# Antibody recognition of small ubiquitin-related modifier

The target is small ubiquitin-related modifier (SUMO) from Ecdysozoa.

Target sequence: MADDQKPDAGDAGSEYIKLKVVGQDSNEIHFRVKMTTQMGKLKKSYSERVGVPVTSLRFLFDGRRINDDETPKQLEMENDDVIEVYQEQTGGN

Starting antibody Fv, numbered sequentially along each chain: VH: EVTLKESGPALVKPTQTLTLTCTFSGFSLSAAGMILGWIRQPPGKALEWLANIDRKDRKYYNPSLKNRLTISKDTSKNQVVLTMTNMDPVDTATYYCARRALPPSYVWGQGTMVTVSS VL: DIQMTQSPSSLSASVGDRVTITCLASEDIKGILAWYQQKPGKAPKLLIYAAYNLASGVPSRFSGSGSGTDYTLTISSLQPEDFATYYCQQFFAGLWTFGGGTKVEIK

The two are predicted to dock like this:
């Protein structure tokens, strides 16, 4: 389990939350983001961490695909919420 | 152990309202990625999604049936309820409840047969 | 809403055959698609989630492929227990949509 954290936010109620991004092999990467952070930033950070192009990744929250310009506030995310990530196969190989 | 069980009347007359209850155990309606849905299958025919409800109480309905359907959940009773108004013989089907959650887990109830006839 | 067109509606095959079943979505669904197997009198059973991933306990002869609007379920070597009806399902904007099903029958 890997953590990728900005500043320690032990009592950052509405300002920062921890999100758990769960890959296909059940590995988790944790991110601390502001409620106003655009999710495209989280997607890009995840793709860099795992070494996979972000355009090949699909991020879901509560059964819905996450758009890059959405924020945790708009998605009604809370601390410890879980994001699924899947890799789309390209070229059919 | 995750279980779901559908209950309701086996026989409904045309124009009546059908109420189905999905009683579940082994998970929380607040669980990560939780979506509980209703699907029906007329005898010998394809699966047809009816409605679902997620952990944030968002509700989604099959557009062709939306004026006839209501879905709700009761956390204290571990139940999700589907109501379908103005039943017709073409609505005769096996009705299933099913749950999706994380890690990827799709659990279906055994289904309950509802016959609509005079 | 998104429509799923599944083909063929039925097929006949022998044990050992390679079988392919396709689903076409009316819009790009980004690989967010599941495949189910259903035997008579029983609830559907998940085979594949997110287009490519085998569900727990599913034999490796099942595989999923495709992208965009076109998706395929393949059974590499059909076994006697694989005679069943197969459905695709997508999740988009909170809506679930099933394909019309493919009945795989013994030849």
């Amino acid at each position: 389990m890997a953590d990728d954290q900005k500043p320690d936010a032990g009592d950052a109620g509405s300002e920062y939350i921890k999100l758990k991004v769960v890959g296909q092999d059940s590995n988790e990467i944790h991110f601390r983001v502001k409620m106003t952070t655009q999710m495209g930033k989280l997607k890009k950070s995840y793709s860099e961490r795992v070494g996979v192009p972000v355009t090949s990744l699909r991020f879901l929250f509560d059964g819905r695909r996450i758009n890059d310009d959405e924020t945790p506030k708009q998605l009604e995310m809370e601390n410890d919420d879980v994001i699924e990530v899947y890799q789309e196969q390209t070229g059919g190989n | 152990e995750v279980t779901l069980k559908e209950s309701g009347p086996a026989l409904v007359k045309p124009t009546q309202t059908l109420t189905l209850t999905c009683t579940f155990s082994g998970f929380s309606l607040s669980a990560a990625g939780m979506i509980l849905g209703w699907i029906r299958q007329p005898p010998g025919k394809a699966l047809e999604w009816l409605a679902n409800i997620d952990r944030k109480d968002r509700k989604y309905y099959n557009p062709s049936l939306k004026n006839r359907l209501t879905i709700s959940k009761d956390t204290s009773k571990n139940q999700v309820v589907l109501t379908m108004t103005n039943m017709d013989p073409v609505d005769t089907a096996t009705y299933y409840c099913a749950r999706r959650a994380l890690p990827p887990s799709y659990v279906w109830g055994q289904g309950t047969m509802v016959t609509v006839s005079s | 809403d998104i429509q799923m067109t599944q083909s063929p509606s039925s097929l006949s095959a022998s044990v050992g055959d390679r079988v392919t079943i396709t689903c076409l979505a009316s819009e790009d669904i980004k690989g967010i698609l599941a495949w189910y197997q259903q035997k008579p009198g029983k609830a559907p059973k998940l085979l594949i989630y997110a287009a490519y991933n085998l569900a727990s306990g599913v034999p490796s002869r099942f595989s999923g492929s495709g992208s965009g609007t076109d998706y395929t379920l393949t059974i590499s070597s059909l076994q006697p227990e694989d005679f069943a009806t197969y459905y695709c399902q997508q999740f988009f904007a909170g809506l679930w949509t099933f394909g019309g099903g493919t009945k795989v029958e013994i030849k």

All structures and binding outcomes here come from computation, not from experiment.

## 1. Light-chain K30W

Light-chain K30, in CDR-L1, lies against target R58 and R65, and its backbone hydrogen-bonds to the former. Tryptophan leaves predicted binding about the same, so the starting design remains the template, the best design so far.

W30 retains only the packing against target R58. Removing a positive charge beside arginines may compensate for the lost contacts.

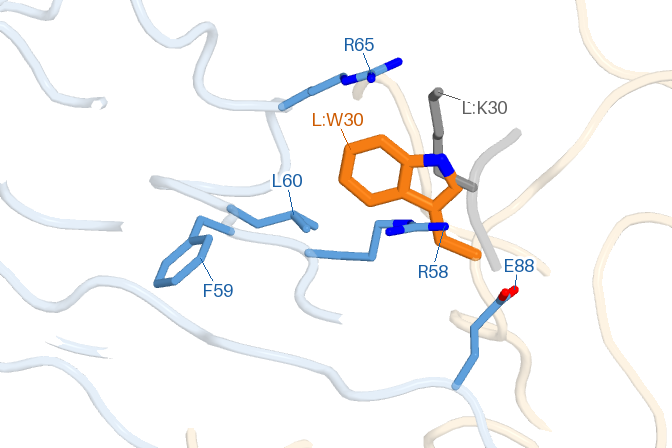
Light-chain K30W near target R58 and R65, with the old side chain gray, the new one orange and target residues blue. Dashes in these pictures mark polar contacts in a single prediction; some don't hold up in repeat predictions, and the text doesn't count them.

## 2. Heavy-chain L102G + light-chain K30N

Heavy-chain L102, in CDR-H3, covers target strand residues V82 and E84, while light-chain K30 meets target R58 and R65. The pair brings a large predicted loss and is discarded.

No reliable binding arrangement emerges. Glycine plausibly removes nonpolar contact and loosens CDR-H3, but the effects of the two mutations cannot be separated.

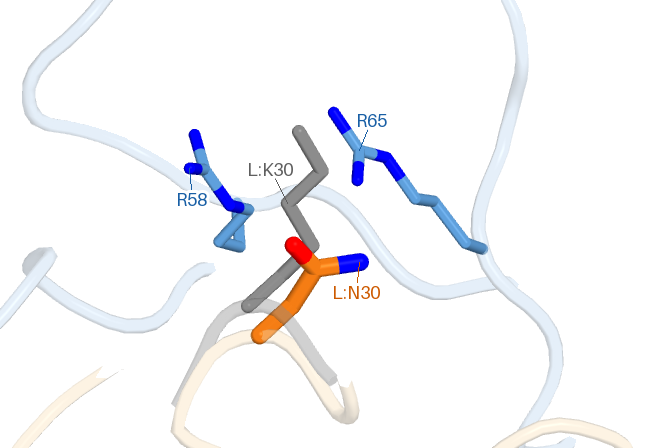
Light-chain K30N beside target R58 and R65.

## 3. Light-chain K30G

This mutation deletes the lysine side chain lying along target R58 and R65. The result is a predicted gain, and the design becomes the template.

G30 only grazes the target, but light-chain Y52 and G66 gain hydrogen bonds to the target Q87 backbone and Q89, respectively. Glycine may relieve charge repulsion without tryptophan's bulk, letting nearby loops settle.

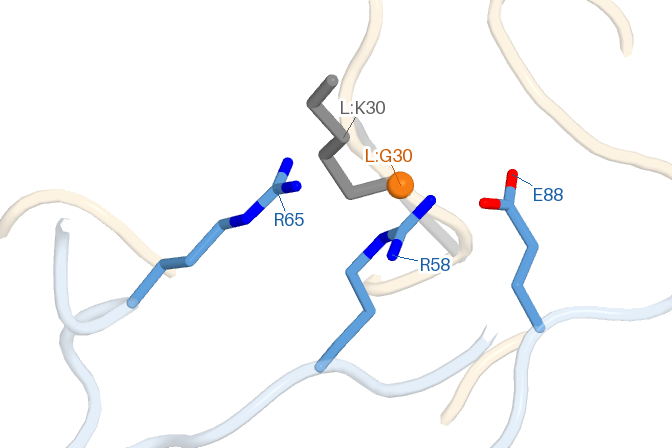
Light-chain K30G with target R58, R65 and E88.

## 4. Light-chain G94L

Light-chain G94, in CDR-L3, makes only marginal contact with target loop residues G63 and R64. With leucine the prediction hardly moves, and the template stands.

L94 rests against both residues, while heavy-chain Y60 loses its packing with target R64. The design may simply trade some contacts for others.

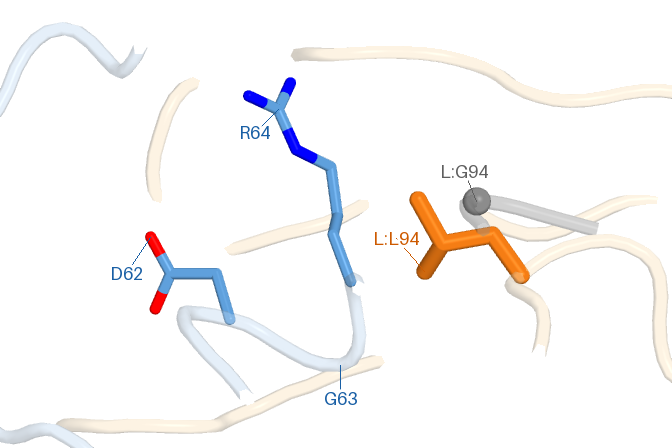
Light-chain G94L beside target G63 and R64.

## 5. Heavy-chain Y60W + light-chain F92E

Heavy-chain Y60, in CDR-H2, touches and hydrogen-bonds to target R64; light-chain F92, in CDR-L3, leans on target R65. Neither a gain nor a loss is predicted, and the template is kept.

E92 forms a salt bridge with target R65, whereas W60, lacking the hydroxyl, scarcely reaches target R64. These effects may cancel.

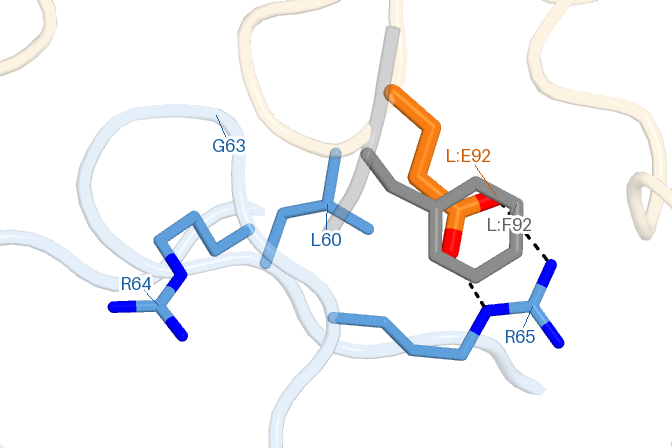
Light-chain F92E near target L60, R64 and R65.

## 6. Light-chain F92M

Methionine replaces the ring that meets target R65. Predicted binding is essentially level, so F92 stays.

M92 preserves that contact, suggesting that a flexible nonpolar side chain serves about as well as an aromatic one here.

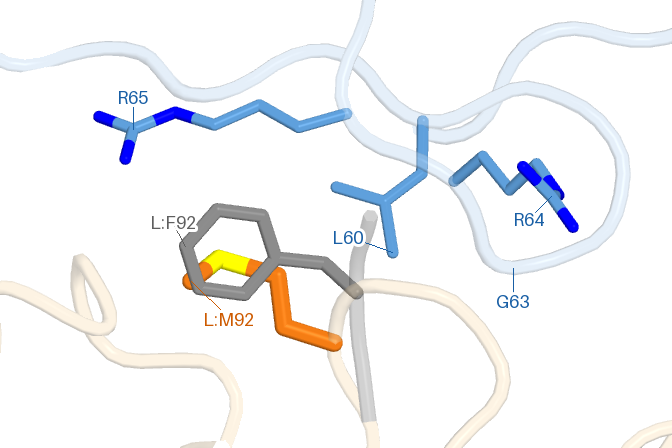
Light-chain F92M with target L60, R64 and R65.

## 7. Heavy-chain I35K + R58Y

Heavy-chain I35, in CDR-H1, skims target D62 and G63. Heavy-chain R58, in CDR-H2, forms salt bridges with target D62 and E76 and hydrogen-bonds to the target L75 backbone, though it lies near the like-charged target R64. A large predicted loss follows, and neither mutation is kept.

The complex is too uncertain to assign contacts. Tyrosine cannot replace the salt bridges, and lysine may be hard to accommodate at position 35; either could be responsible.

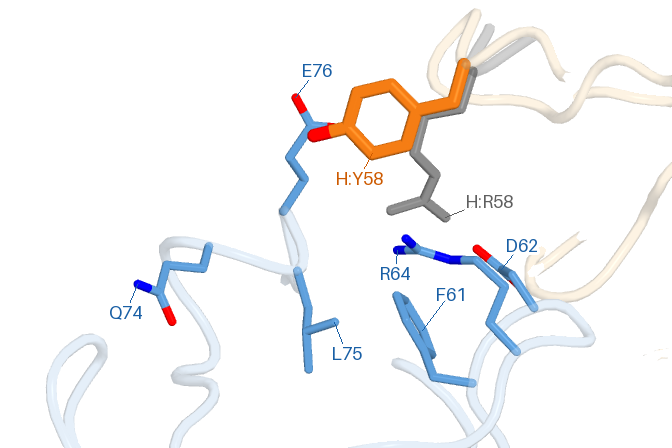
Heavy-chain R58Y, laid onto the template's pose, near target D62, R64, L75 and E76.

## 8. Light-chain F92D + G94Q

Light-chain F92 contacts target R65, and light-chain G94 sits at the fringe of target G63 and R64. The design is predicted to bind much like the template, which remains.

D92 makes a salt bridge with target R65, and Q94 lies along target R64. Polar contacts lost elsewhere, including that between heavy-chain K56 and target D81, may offset these additions.

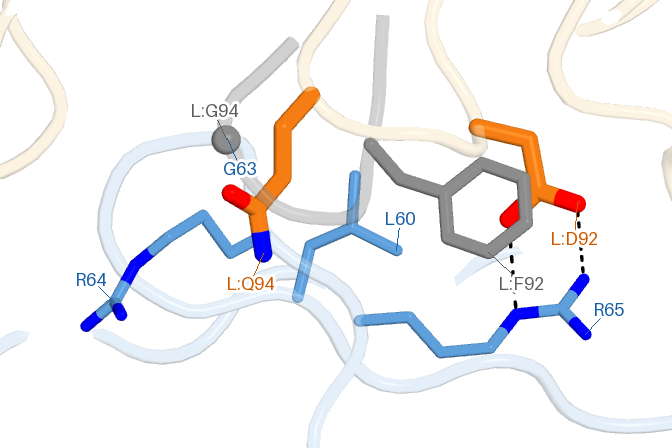
Light-chain F92D + G94Q beside target G63, R64 and R65.

## 9. Heavy-chain L102V

Valine shortens the side chain spanning target V82 and E84. There is no appreciable predicted change, and the template retains leucine.

V102 holds on to target E84 but not V82, so a smaller nonpolar group appears sufficient.

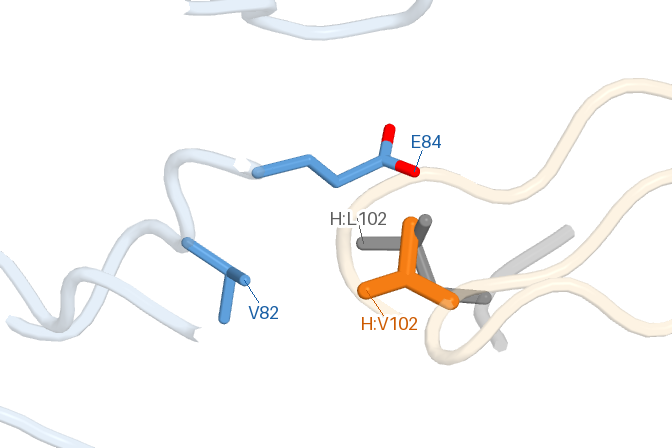
Heavy-chain L102V with target V82 and E84.

## 10. Light-chain I32L + A93T

Light-chain I32, in CDR-L1, sits on target strand residues R58, L60 and Y86. Light-chain A93, in CDR-L3, brushes target G63, R64 and R65. Together the mutations yield a predicted gain, and both enter the template.

L32 keeps target L60 and Y86, while T93 stays peripheral. Target R58 now meets light-chain F92 and forms a salt bridge with light-chain D28, and the heavy-chain G33 backbone hydrogen-bonds to target D62. The benefit may come from reseating neighboring residues, with neither mutation's share established.

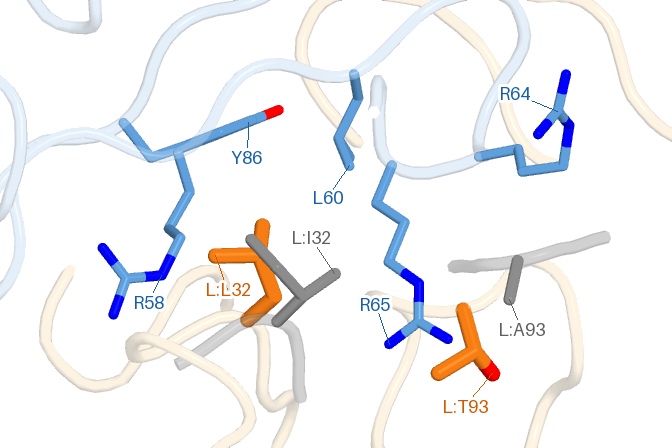
Light-chain I32L + A93T among target R58, L60, R65 and Y86.

## 11. Light-chain G31E + F92W

Light-chain G31, in CDR-L1, just reaches target E88. Light-chain F92 contacts target R58, L60 and R65, sharing a backbone hydrogen bond with the last. The outcome is a predicted loss, leaving the template unchanged.

W92 preserves those contacts, but E31 presses against the likewise negative target E88, and light-chain Y52 loses hydrogen bonds. Repulsion is a plausible cause, although tryptophan's bulk cannot be excluded.

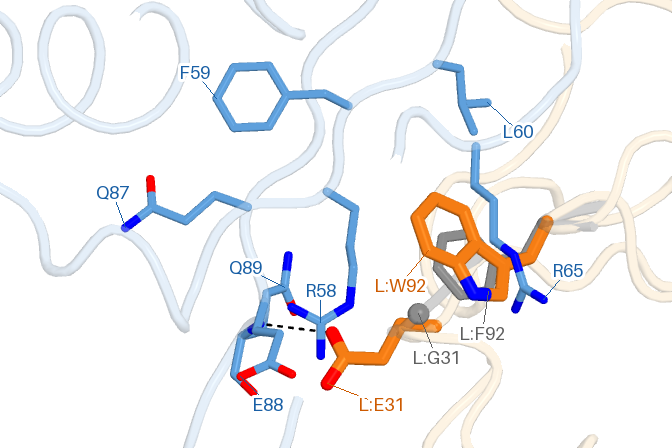
Light-chain G31E + F92W near target R58, L60, R65 and E88.

## 12. Heavy-chain P104R

Heavy-chain P104, in CDR-H3, rests on target Y86. Arginine produces a predicted loss and is not carried forward.

R104 hydrogen-bonds to the target Q24 backbone but abandons Y86. The new bond probably fails to repay the loss of ring packing and of proline's restraint on the loop.

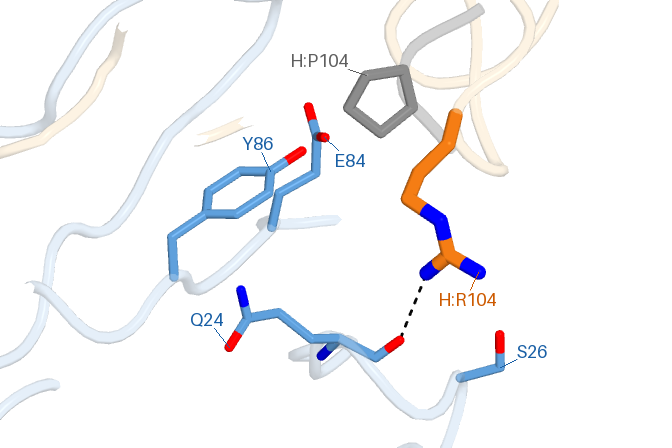
Heavy-chain P104R with target Q24 and Y86.

## 13. Heavy-chain I35V + light-chain G30N

Both positions touch the target lightly: heavy-chain I35 at target D62 and G63, light-chain G30 at target R58 and E88. This design shows a predicted loss, so the template holds.

V35 remains marginal, while N30 hydrogen-bonds to target R58 and R65. However, light-chain D28 loses its salt bridge to target R58, and light-chain L32 leaves target Y86. Filling position 30 may displace better contacts, though valine could also contribute.

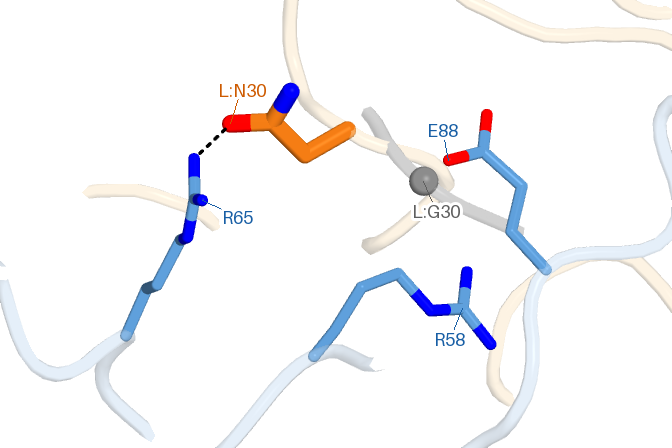
Light-chain G30N beside target R58, R65 and E88.

## 14. Light-chain F91W + G94L

In CDR-L3, light-chain F91 abuts target L60, and light-chain G94 grazes target G63 and R64. A predicted gain makes this combination the template.

W91 spans target L60 and Y86, and L94 covers target G63 and R64. Because G94L alone is neutral in design 4, the larger ring may be what matters. The template has since changed, however, and the mutations could act together.

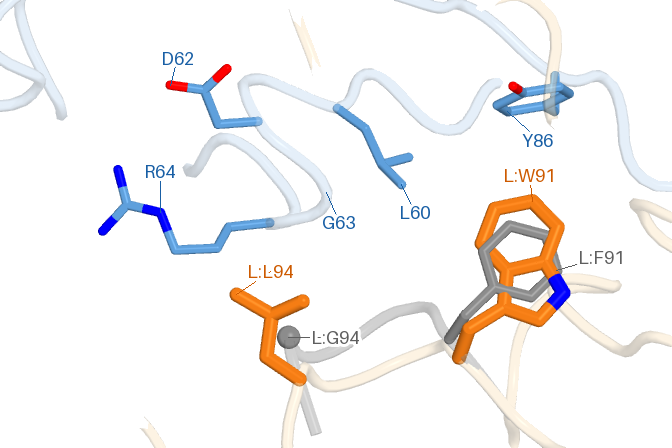
Light-chain F91W + G94L with target L60, G63, R64 and Y86.

## 15. Heavy-chain I35A + light-chain T93V

Heavy-chain I35 lies at the edge of target D62 and G63, and light-chain T93 brushes target R65. The pair is set aside after a predicted loss.

A35 makes no consistent target contact, and V93 remains peripheral. Heavy-chain R58 loses its salt bridge to target E76, and light-chain L32 leaves target L60. One or both of the replaced residues may therefore help position the contacting loops.

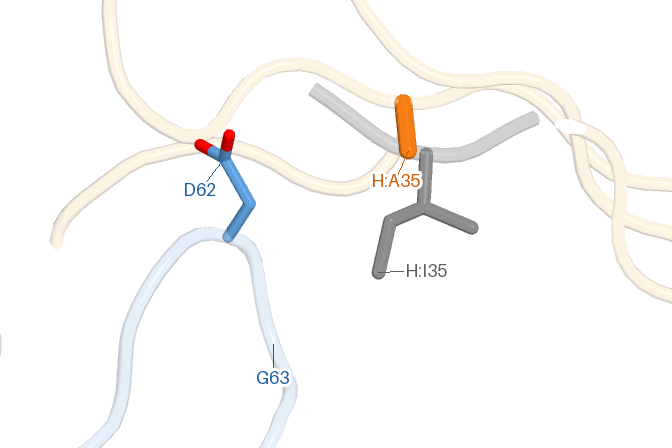
Heavy-chain I35A near target D62 and G63.

## 16. Light-chain L94P

Proline replaces the leucine covering target G63 and R64. Predicted binding stays about even, and L94 is retained.

P94 keeps only the contact with target R64, consistent with a tolerant position.

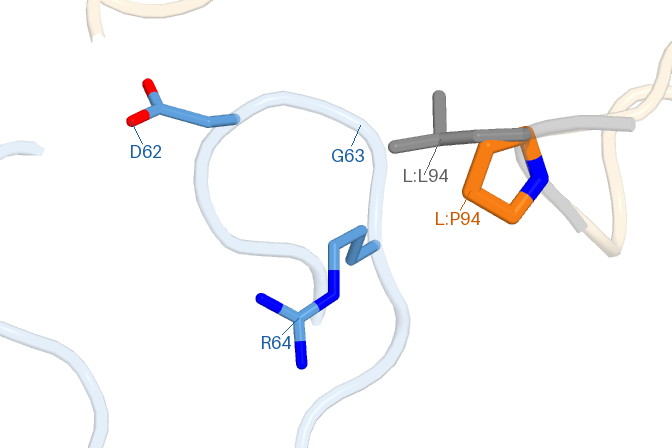
Light-chain L94P beside target G63 and R64.

## The best design and what the target favors

Design 14 is the best overall, with a large predicted gain over the start and a confidently modelled interface. It carries light-chain K30G + I32L + F91W + A93T + G94L.

Final sequence: VH: EVTLKESGPALVKPTQTLTLTCTFSGFSLSAAGMILGWIRQPPGKALEWLANIDRKDRKYYNPSLKNRLTISKDTSKNQVVLTMTNMDPVDTATYYCARRALPPSYVWGQGTMVTVSS VL: DIQMTQSPSSLSASVGDRVTITCLASEDIGGLLAWYQQKPGKAPKLLIYAAYNLASGVPSRFSGSGSGTDYTLTISSLQPEDFATYYCQQWFTLLWTFGGGTKVEIK

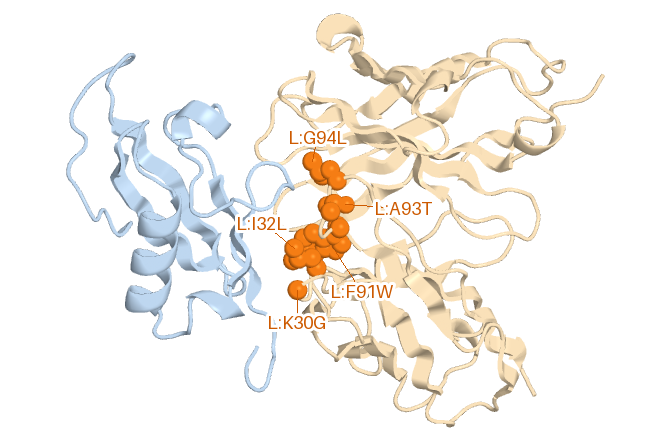
The final complex, with the target pale blue, the antibody pale orange and side chains that differ from the start as orange spheres.

The predictions favor nonpolar cover for the target's strands. Light-chain L32 and W91 lie over target L60 and Y86, heavy-chain P104 meets target Y86, and leucine or valine suits heavy-chain position 102. The favored designs also match target acids with basic side chains: heavy-chain R55, K56 and R58 engage target D62, E76, E78 and D81, while heavy-chain R100 pairs with target E84.

Around this core, the predictions favor glycine at light-chain position 30 and tolerate varied side chains at light-chain 92 and 94. They argue against arginine at heavy-chain 104. On the weaker evidence of paired mutations, they also discourage an acid at light-chain 31, asparagine at light-chain 30, glycine at heavy-chain 102, and replacement of heavy-chain I35 or R58.